User: The target is an endonuclease domain-containing protein from Pseudomonadota: MRSNPTEAERKLWMLLRGKRLGGFKFKRQQPITPYIIDFVCFEYRLIVEVDGSQHADNAYDTKRDDWLKSQGFKILRLWNNDIMNDEEGVLAAIMVALEVDKAASSRLID

The starting binder is a nanobody, numbered sequentially: QVQLVESGGGLVQPGRSLRLSCAASGYSISLLKMAWYRQAPGKQRELVASINSKNITDYADSVKGRFTISRDNGKNTVYLQMNSLKPEDTAVYYCNVRALDYWGQGTQVTVSS

Computed backbone of the complex, before any changes:
Amino acid sequence: MRSNPTEAERKLWMLLRGKRLGGFKFKRQQPITPYIIDFVCFEYRLIVEVDGSQHADNAYDTKRDDWLKSQGFKILRLWNNDIMNDEEGVLAAIMVALEVDKAASSRLID
Amino acid sequence: QVQLVESGGGLVQPGRSLRLSCAASGYSISLLKMAWYRQAPGKQRELVASINSKNITDYADSVKGRFTISRDNGKNTVYLQMNSLKPEDTAVYYCNVRALDYWGQGTQVTVSS
Repeated sequence: MRSNPTEAERKLWMLLRGKRLGGFKFKRQQPITPYIIDFVCFEYRLIVEVDGSQHADNAYDTKRDDWLKSQGFKILRLWNNDIMNDEEGVLAAIMVALEVDKAASSRLID
Repeated sequence: QVQLVESGGGLVQPGRSLRLSCAASGYSISLLKMAWYRQAPGKQRELVASINSKNITDYADSVKGRFTISRDNGKNTVYLQMNSLKPEDTAVYYCNVRALDYWGQGTQVTVSS
């Protein structure tokens, strides 16, 4: 069980939980078989991954990402130092990612 | 939706300068961490420079002192001033929101005599 979140993961969850960011609902540690996802907003098919030492060149992550994208998800990768040191930029990036997917959603705004 | 369009690339001789532009549309970049990346043929894409919403910048060692990243939030645009260009700087240059996995066409920079 991935039950030992890093400080960055705890901080991000505190910012996302309870629809705190723009009213969007995120869940954490969600299975999208065969993978377990750090954070996901299912309504807008946005996955947010916290990556402490990863860079965009990880071949394993490429295969995983391609599969998740084929299932209709968008993936946003946030690094620990950005979460800890640039909270404003991290939240803005999440909001941009959510708004980019609005046209693909079947939901209407009241 | 967010679109990022890179421009300003070209063929130049070593020692010359180019200024790349990255125009964003569909969303304001004012709060975002923006970055320039480059990819030479047969190599991995590498981070060149980044700038956050407070204008704190970071540079790859290979370009430090020669390249300058800047932003103009009023024009929703990010720039990369590239001075003292070397053949090793030859690559396709990409602008990106630091955290998103979306890439445009990029702009080609070729430095050769």

Advisor: Every structure and outcome here comes from computer prediction, not measurement.

User: The first candidate has L32V, A99M, D101E and Y102F. Binder L32 touches target A92 and A93, A99 touches L76 and bonds backbone to backbone with R77, D101 salt-bridges K69, and Y102 hydrogen-bonds to K74. Positive, negative or null for affinity?

Advisor: Strongly negative, most likely, with no reliable pose predicted. Even conservative replacements may add up when four contacts change together.

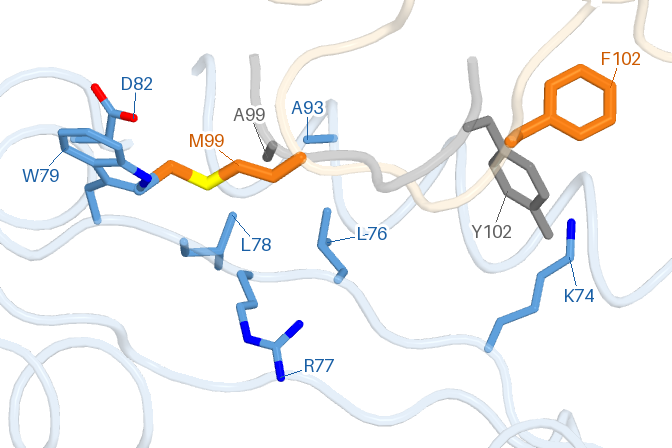
A99M and Y102F near target K74, L76 and R77, with old side chains gray, new ones orange and target residues blue. The close-ups each come from a single predicted structure, whose polar contacts are dashed; the discussion ignores those that don't recur across predictions.

User: What affinity change is expected from N52K with R98T? Binder N52 grazes target D86, and R98 rests on W79.

Advisor: None to speak of. K52 salt-bridges target D82 and touches D86, which binder S53 now hydrogen-bonds, but T98 loses W79. Gains and loss may cancel, and the start remains the working design.

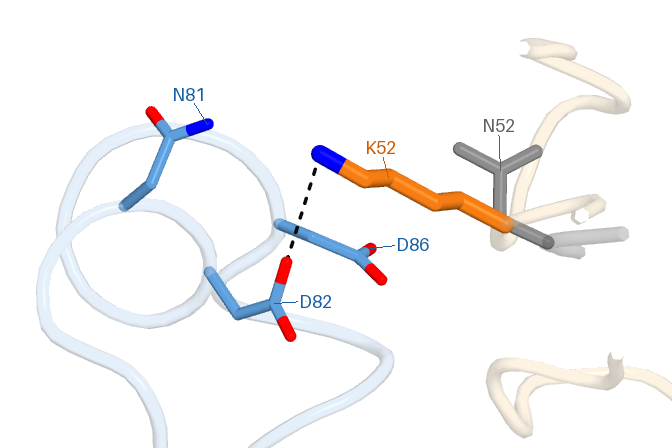
N52K beside target D82 and D86.

User: Are L31G and L100I bad news? Binder L31 contacts target E88 and A92, and L100 contacts L76 and A97.

Advisor: Yes, predicted binding falls and the placement becomes uncertain. Glycine removes a packing side chain, while isoleucine branches nearer the backbone and may fit differently.

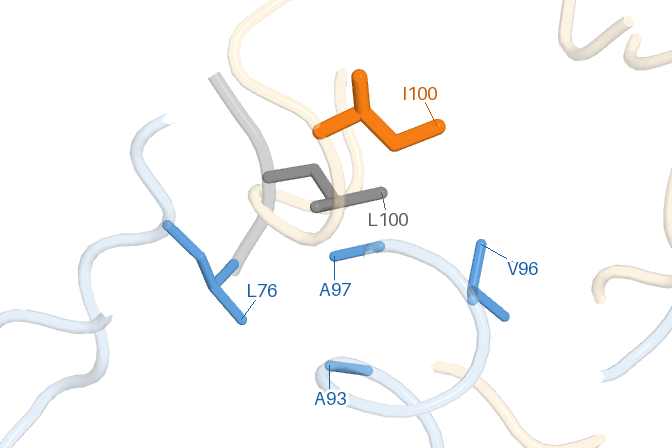
L100I near target L76 and A97.

User: Rate N52K with S53R. Both original residues brush target D86, and S53 also brushes E88.

Advisor: Very negative, most likely, with no dependable pose. K52 was tolerated earlier, so suspicion falls on arginine, perhaps too bulky despite the acidic neighbours.

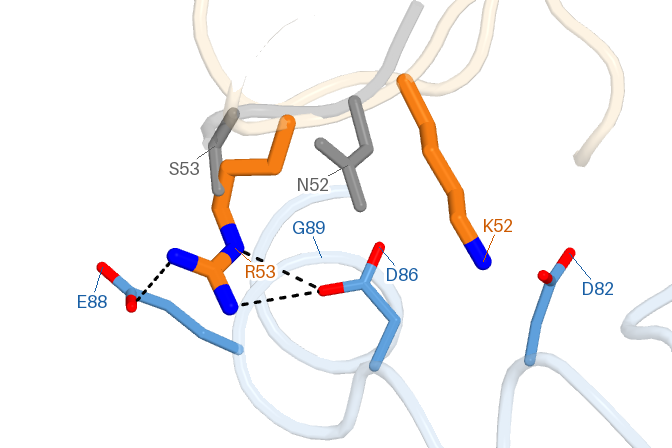
N52K and S53R near target D82, D86 and E88.

User: What is expected from L31Y and S53Y, where leucine meets target E88 and A92 and serine skims D86 and E88?

Advisor: A large drop in predicted affinity, with no clear binding position. Two rings may crowd the area around target E88.

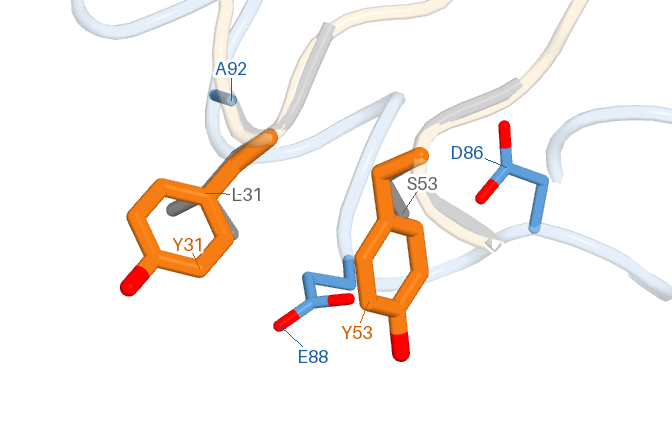
L31Y and S53Y overlaid on the earlier pose, near target D86, E88 and A92.

User: Are N52Q, S53I, D101N and Y102T bad news? The first two sites lie by target D86, while binder D101 pairs with K69 and Y102 with K74.

Advisor: Yes, predicted binding is far weaker and no pose is convincing. Removing the charge and the ring that meet those target lysines could contribute.

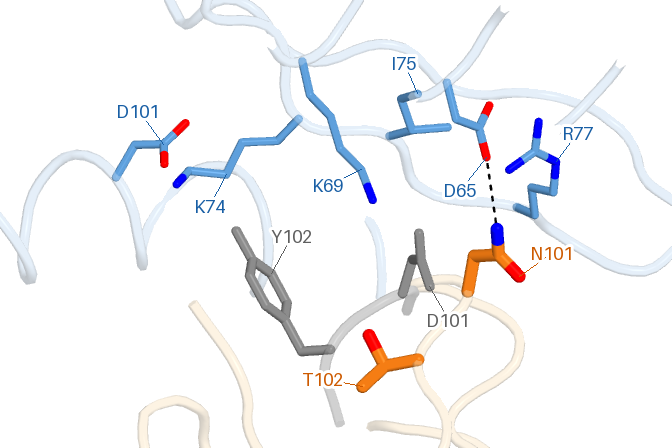
D101N and Y102T near target K69 and K74.

User: Rate Y27N, N52Y, S53Q and K54W. Binder Y27 lies against target V96 and E99, N52 and S53 graze D86, and K54 has no lasting contact.

Advisor: Strongly negative, most likely, and the complex is uncertain. Asparagine offers less nonpolar surface to target V96, and the added CDR2 bulk may also hurt.

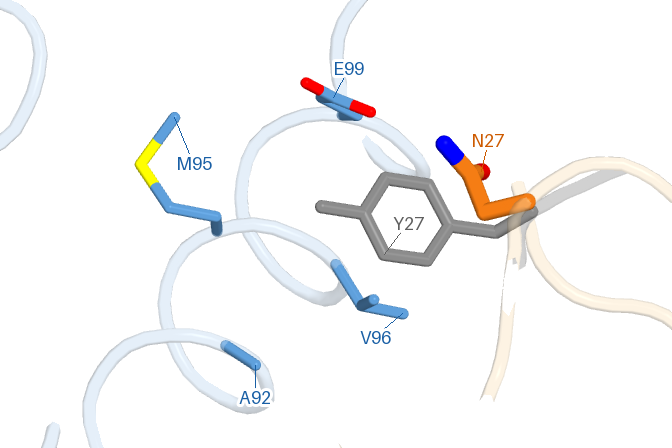
Y27N overlaid on the earlier pose, near target V96 and E99.

User: What is expected from S53I with Y102E? Binder S53 skims target D86 and E88, and Y102 packs and hydrogen-bonds with K74.

Advisor: A steep predicted decrease, without a reliable pose. Glutamate could pair with lysine, but may not replace the ring's packing. Enlarging position 53 is again a suspect.

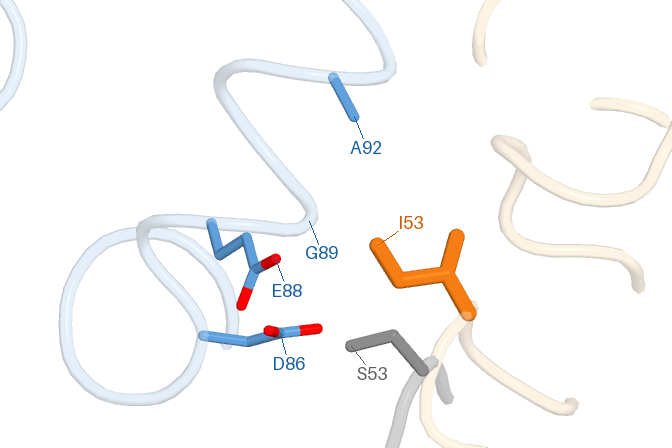
S53I near target D86 and E88.

User: Are Y27K, L32F, R98Y and L100G bad news? Binder Y27 touches target V96 and E99, L32 touches A92 and A93, R98 touches W79, and L100 touches L76 and A97.

Advisor: Yes, predicted binding drops sharply, with no settled placement. Much of the nonpolar contact is reshaped at once, so no single cause can be assigned.

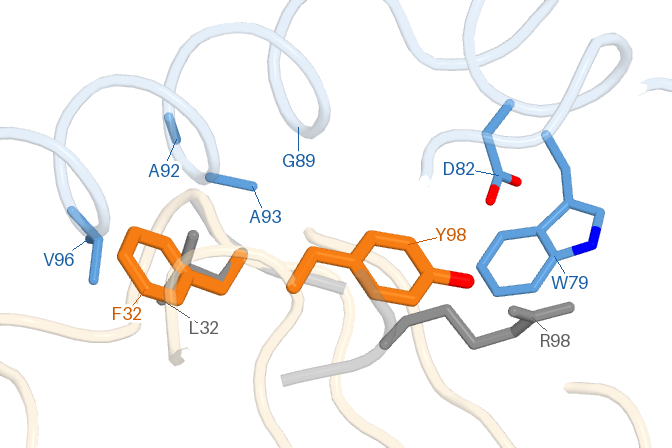
R98Y and L32F overlaid on the earlier pose, near target W79, A92 and A93.

User: Rate R98F with A99L. Binder R98 rests on target W79, while A99 touches L76 and bonds to the R77 backbone.

Advisor: Strongly positive, most likely, and this becomes the working design. The pose shifts, F98 and L99 both pack against target W79, and L99 keeps the backbone bond while also leaning on R77. Binder D101 gains packing with K69 and I75, though L31 loosens from E88. Two hydrophobic side chains plausibly cover the tryptophan better, but their shares cannot be separated.

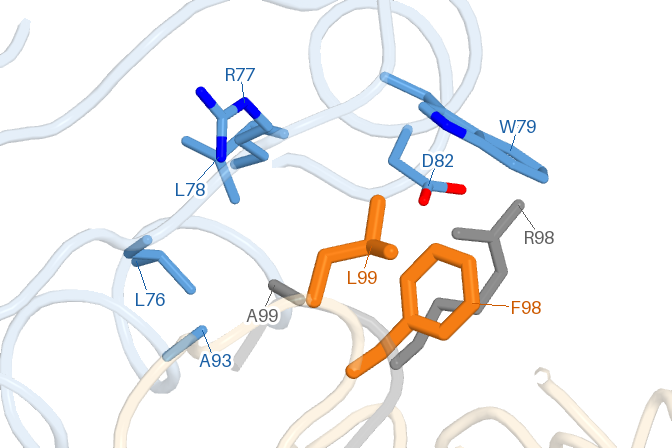
R98F and A99L near target R77 and W79.

User: What is expected from K33Y and L100F? Binder K33 salt-bridged target D82 at the start, and L100 sits against L76 and A97.

Advisor: A large predicted decrease, with no trustworthy pose. Tyrosine cannot form a salt bridge, and phenylalanine may not fit leucine's space.

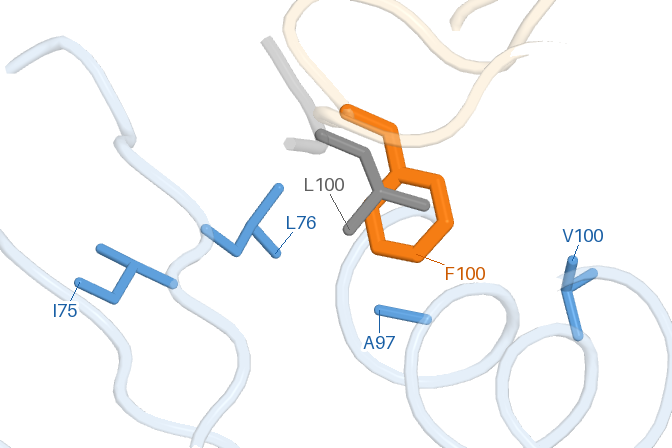
L100F near target L76 and A97.

User: Are L32W and Y102V bad news? Binder L32 now contacts target A92, A93 and V96, and Y102 contacts K74, V100 and K102.

Advisor: Yes, predicted binding is much weaker and the placement unclear. Tryptophan may be too large against the target helix, and valine too short to span the ring's partners.

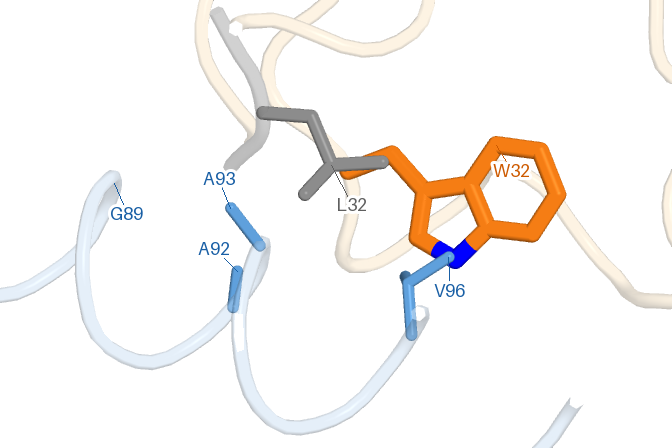
L32W near target A92, A93 and V96.

User: Rate D58N with L99Y. Binder D58 makes no regular contact, and L99 holds target R77 and W79.

Advisor: Null, most likely, so neither is kept. Y99 stretches along target L76 to W79 and hydrogen-bonds to D82 and the W79 backbone. However, the pose shifts, the R77 backbone bond goes, and binder L32 and L100 lose A93 and A97, which may offset the gains.

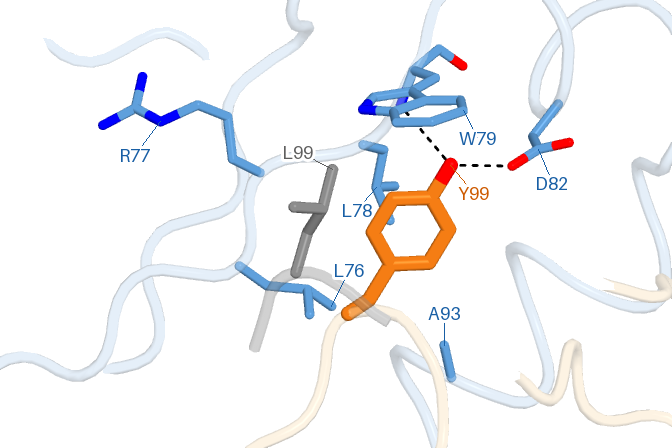
L99Y near target R77, W79 and D82.

User: What is expected from F98E and L99A? Both current residues pack against target W79, and L99 also bonds to R77.

Advisor: A large predicted decrease. E98 finds no stable partner, A99 only grazes the target, and the shifted pose costs binder D101 its K69 salt bridge. New CDR2 bonds to target D86 apparently cannot make up for uncovering W79.

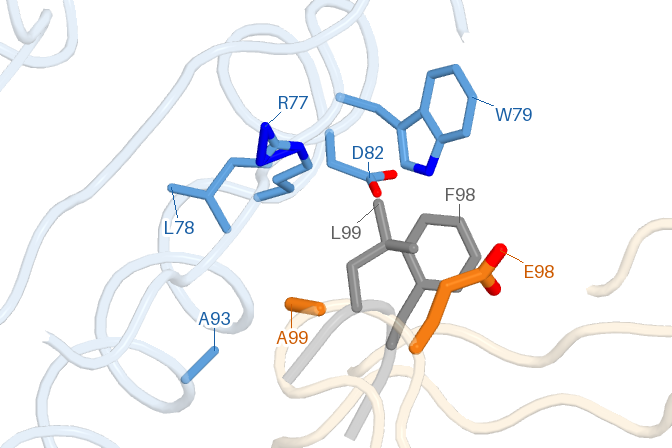
F98E and L99A near target R77 and W79.

User: Are L31F and K54R bad news? Binder L31 now only skims target E88, G89 and A92, and K54 has no consistent partner.

Advisor: No, predicted binding improves, and both join the working design. F31 packs against target E88, R54 stays free, and the backbone of binder C95 gains a hydrogen bond to target K102. The ring's extra reach may help, though it is not tested alone.

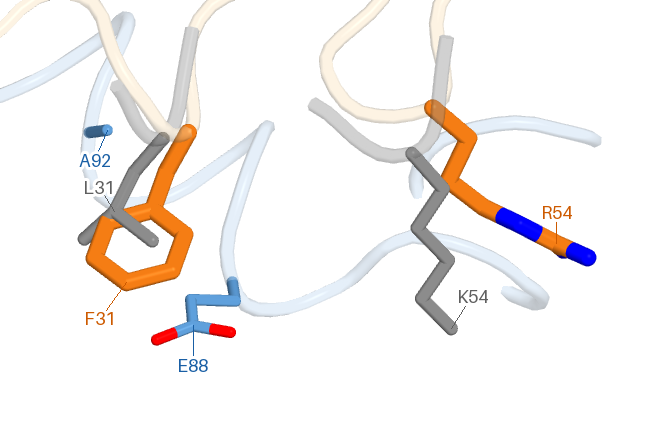
L31F and K54R with target E88 and A92.

User: Rate F31L, L32I, S53G and I56S. Binder F31 touches target E88, L32 touches A92, A93 and V96, and S53 and I56 have no steady partners.

Advisor: Positive, most likely, and all four are carried forward. I32 keeps the same partners, L31 returns to light contact, G53 and S56 stay free, and binder V2 gains target V96. The ring at 31 thus seems dispensable, but the contacts do not clearly explain the gain.

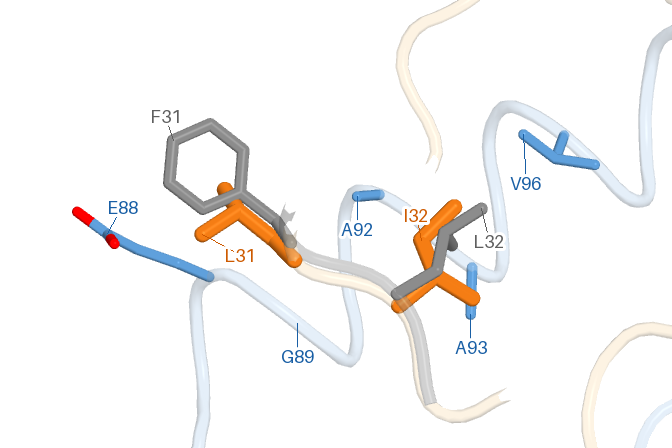
F31L and L32I near target E88, A92, A93 and V96.

User: What is expected from Y27L and V97A? Binder Y27 covers target A92, M95 and V96, and V97 meets A93 and V96.

Advisor: A major predicted decrease, with no dependable pose. Both side chains shrink, probably leaving the helix around target V96 poorly covered.

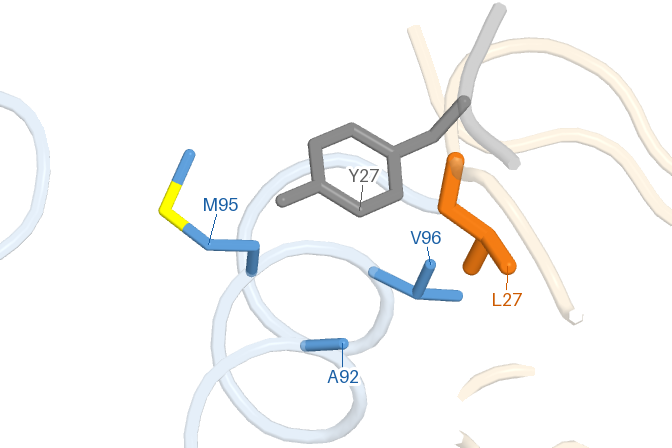
Y27L overlaid on the earlier pose, near target A92, M95 and V96.

User: Are F98W and Y102Q bad news? Binder F98 rests on target W79, while Y102 touches target K74, V100, D101 and K102 and bonds to the K102 backbone.

Advisor: Yes, predicted binding falls sharply. W98 still meets W79, but Q102 keeps only its packing with the two lysines. That loss is a likely cause, though the larger ring at 98 may contribute.

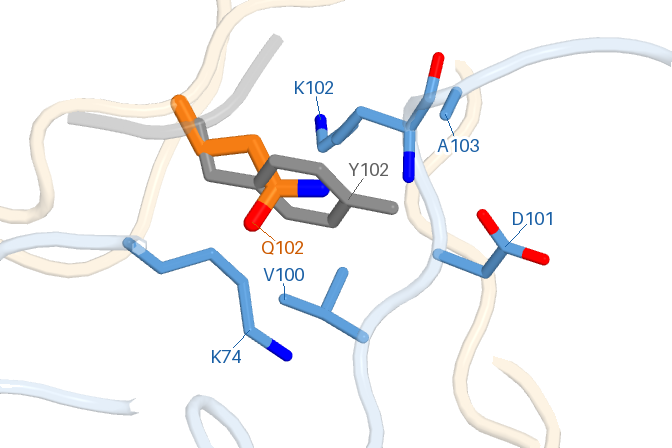
Y102Q near target K74, V100 and K102.

User: Rate I32L, R54K, F98R and L99Y. Binder I32 contacts target A92, A93 and V96, R54 is free, F98 meets W79, and L99 holds R77 and W79.

Advisor: Strongly negative, most likely. The pose shifts, R98 leaves W79 and merely brushes target Q54, L32 misses A93, and binder Q1 and V2 lose contacts. Y99 again bonds to D82 and the W79 backbone. Since that tyrosine was tolerated beside F98, losing the phenylalanine is a plausible cause.

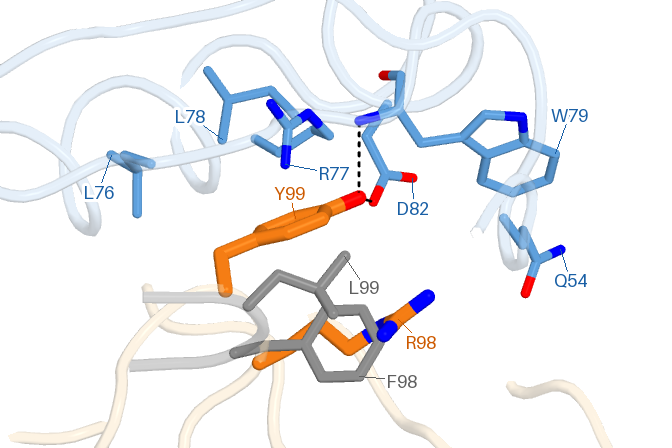
F98R and L99Y near target Q54, W79 and D82.

User: Which design comes out best?

Advisor: The working design with L32I, S53G, K54R, I56S, R98F and A99L, which has a confidently modelled interface and far better predicted binding than the start: QVQLVESGGGLVQPGRSLRLSCAASGYSISLIKMAWYRQAPGKQRELVASINGRNSTDYADSVKGRFTISRDNGKNTVYLQMNSLKPEDTAVYYCNVFLLDYWGQGTQVTVSS

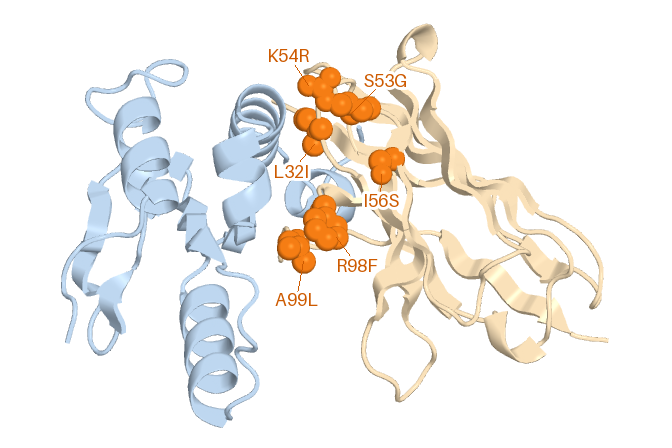
The final complex, with the target pale blue, the binder pale orange and side chains changed from the start as orange spheres.

User: What does this target want from a binder?

Advisor: The predictions favor hydrophobic cover for target W79, best supplied by binder F98 and L99, with CDR3 backbone bonds to target R77 and I75. They favor leucine at binder 100 against target L76 and A97, aspartate at 101 opposite K69, and tyrosine at 102 spanning K74, V100 and K102. The target helix from A92 to V96 suits binder Y27 and medium aliphatic side chains such as I32 and V97.

They disfavor large rings at binder 32, anything bigger than serine at 53, shrinking 27 or 97, charge at 98, and replacing L100 or Y102. Extra polar bonds to target D82 or D86 bring no net predicted gain when packing is lost elsewhere. Because every candidate combines replacements, each single-position preference remains an inference.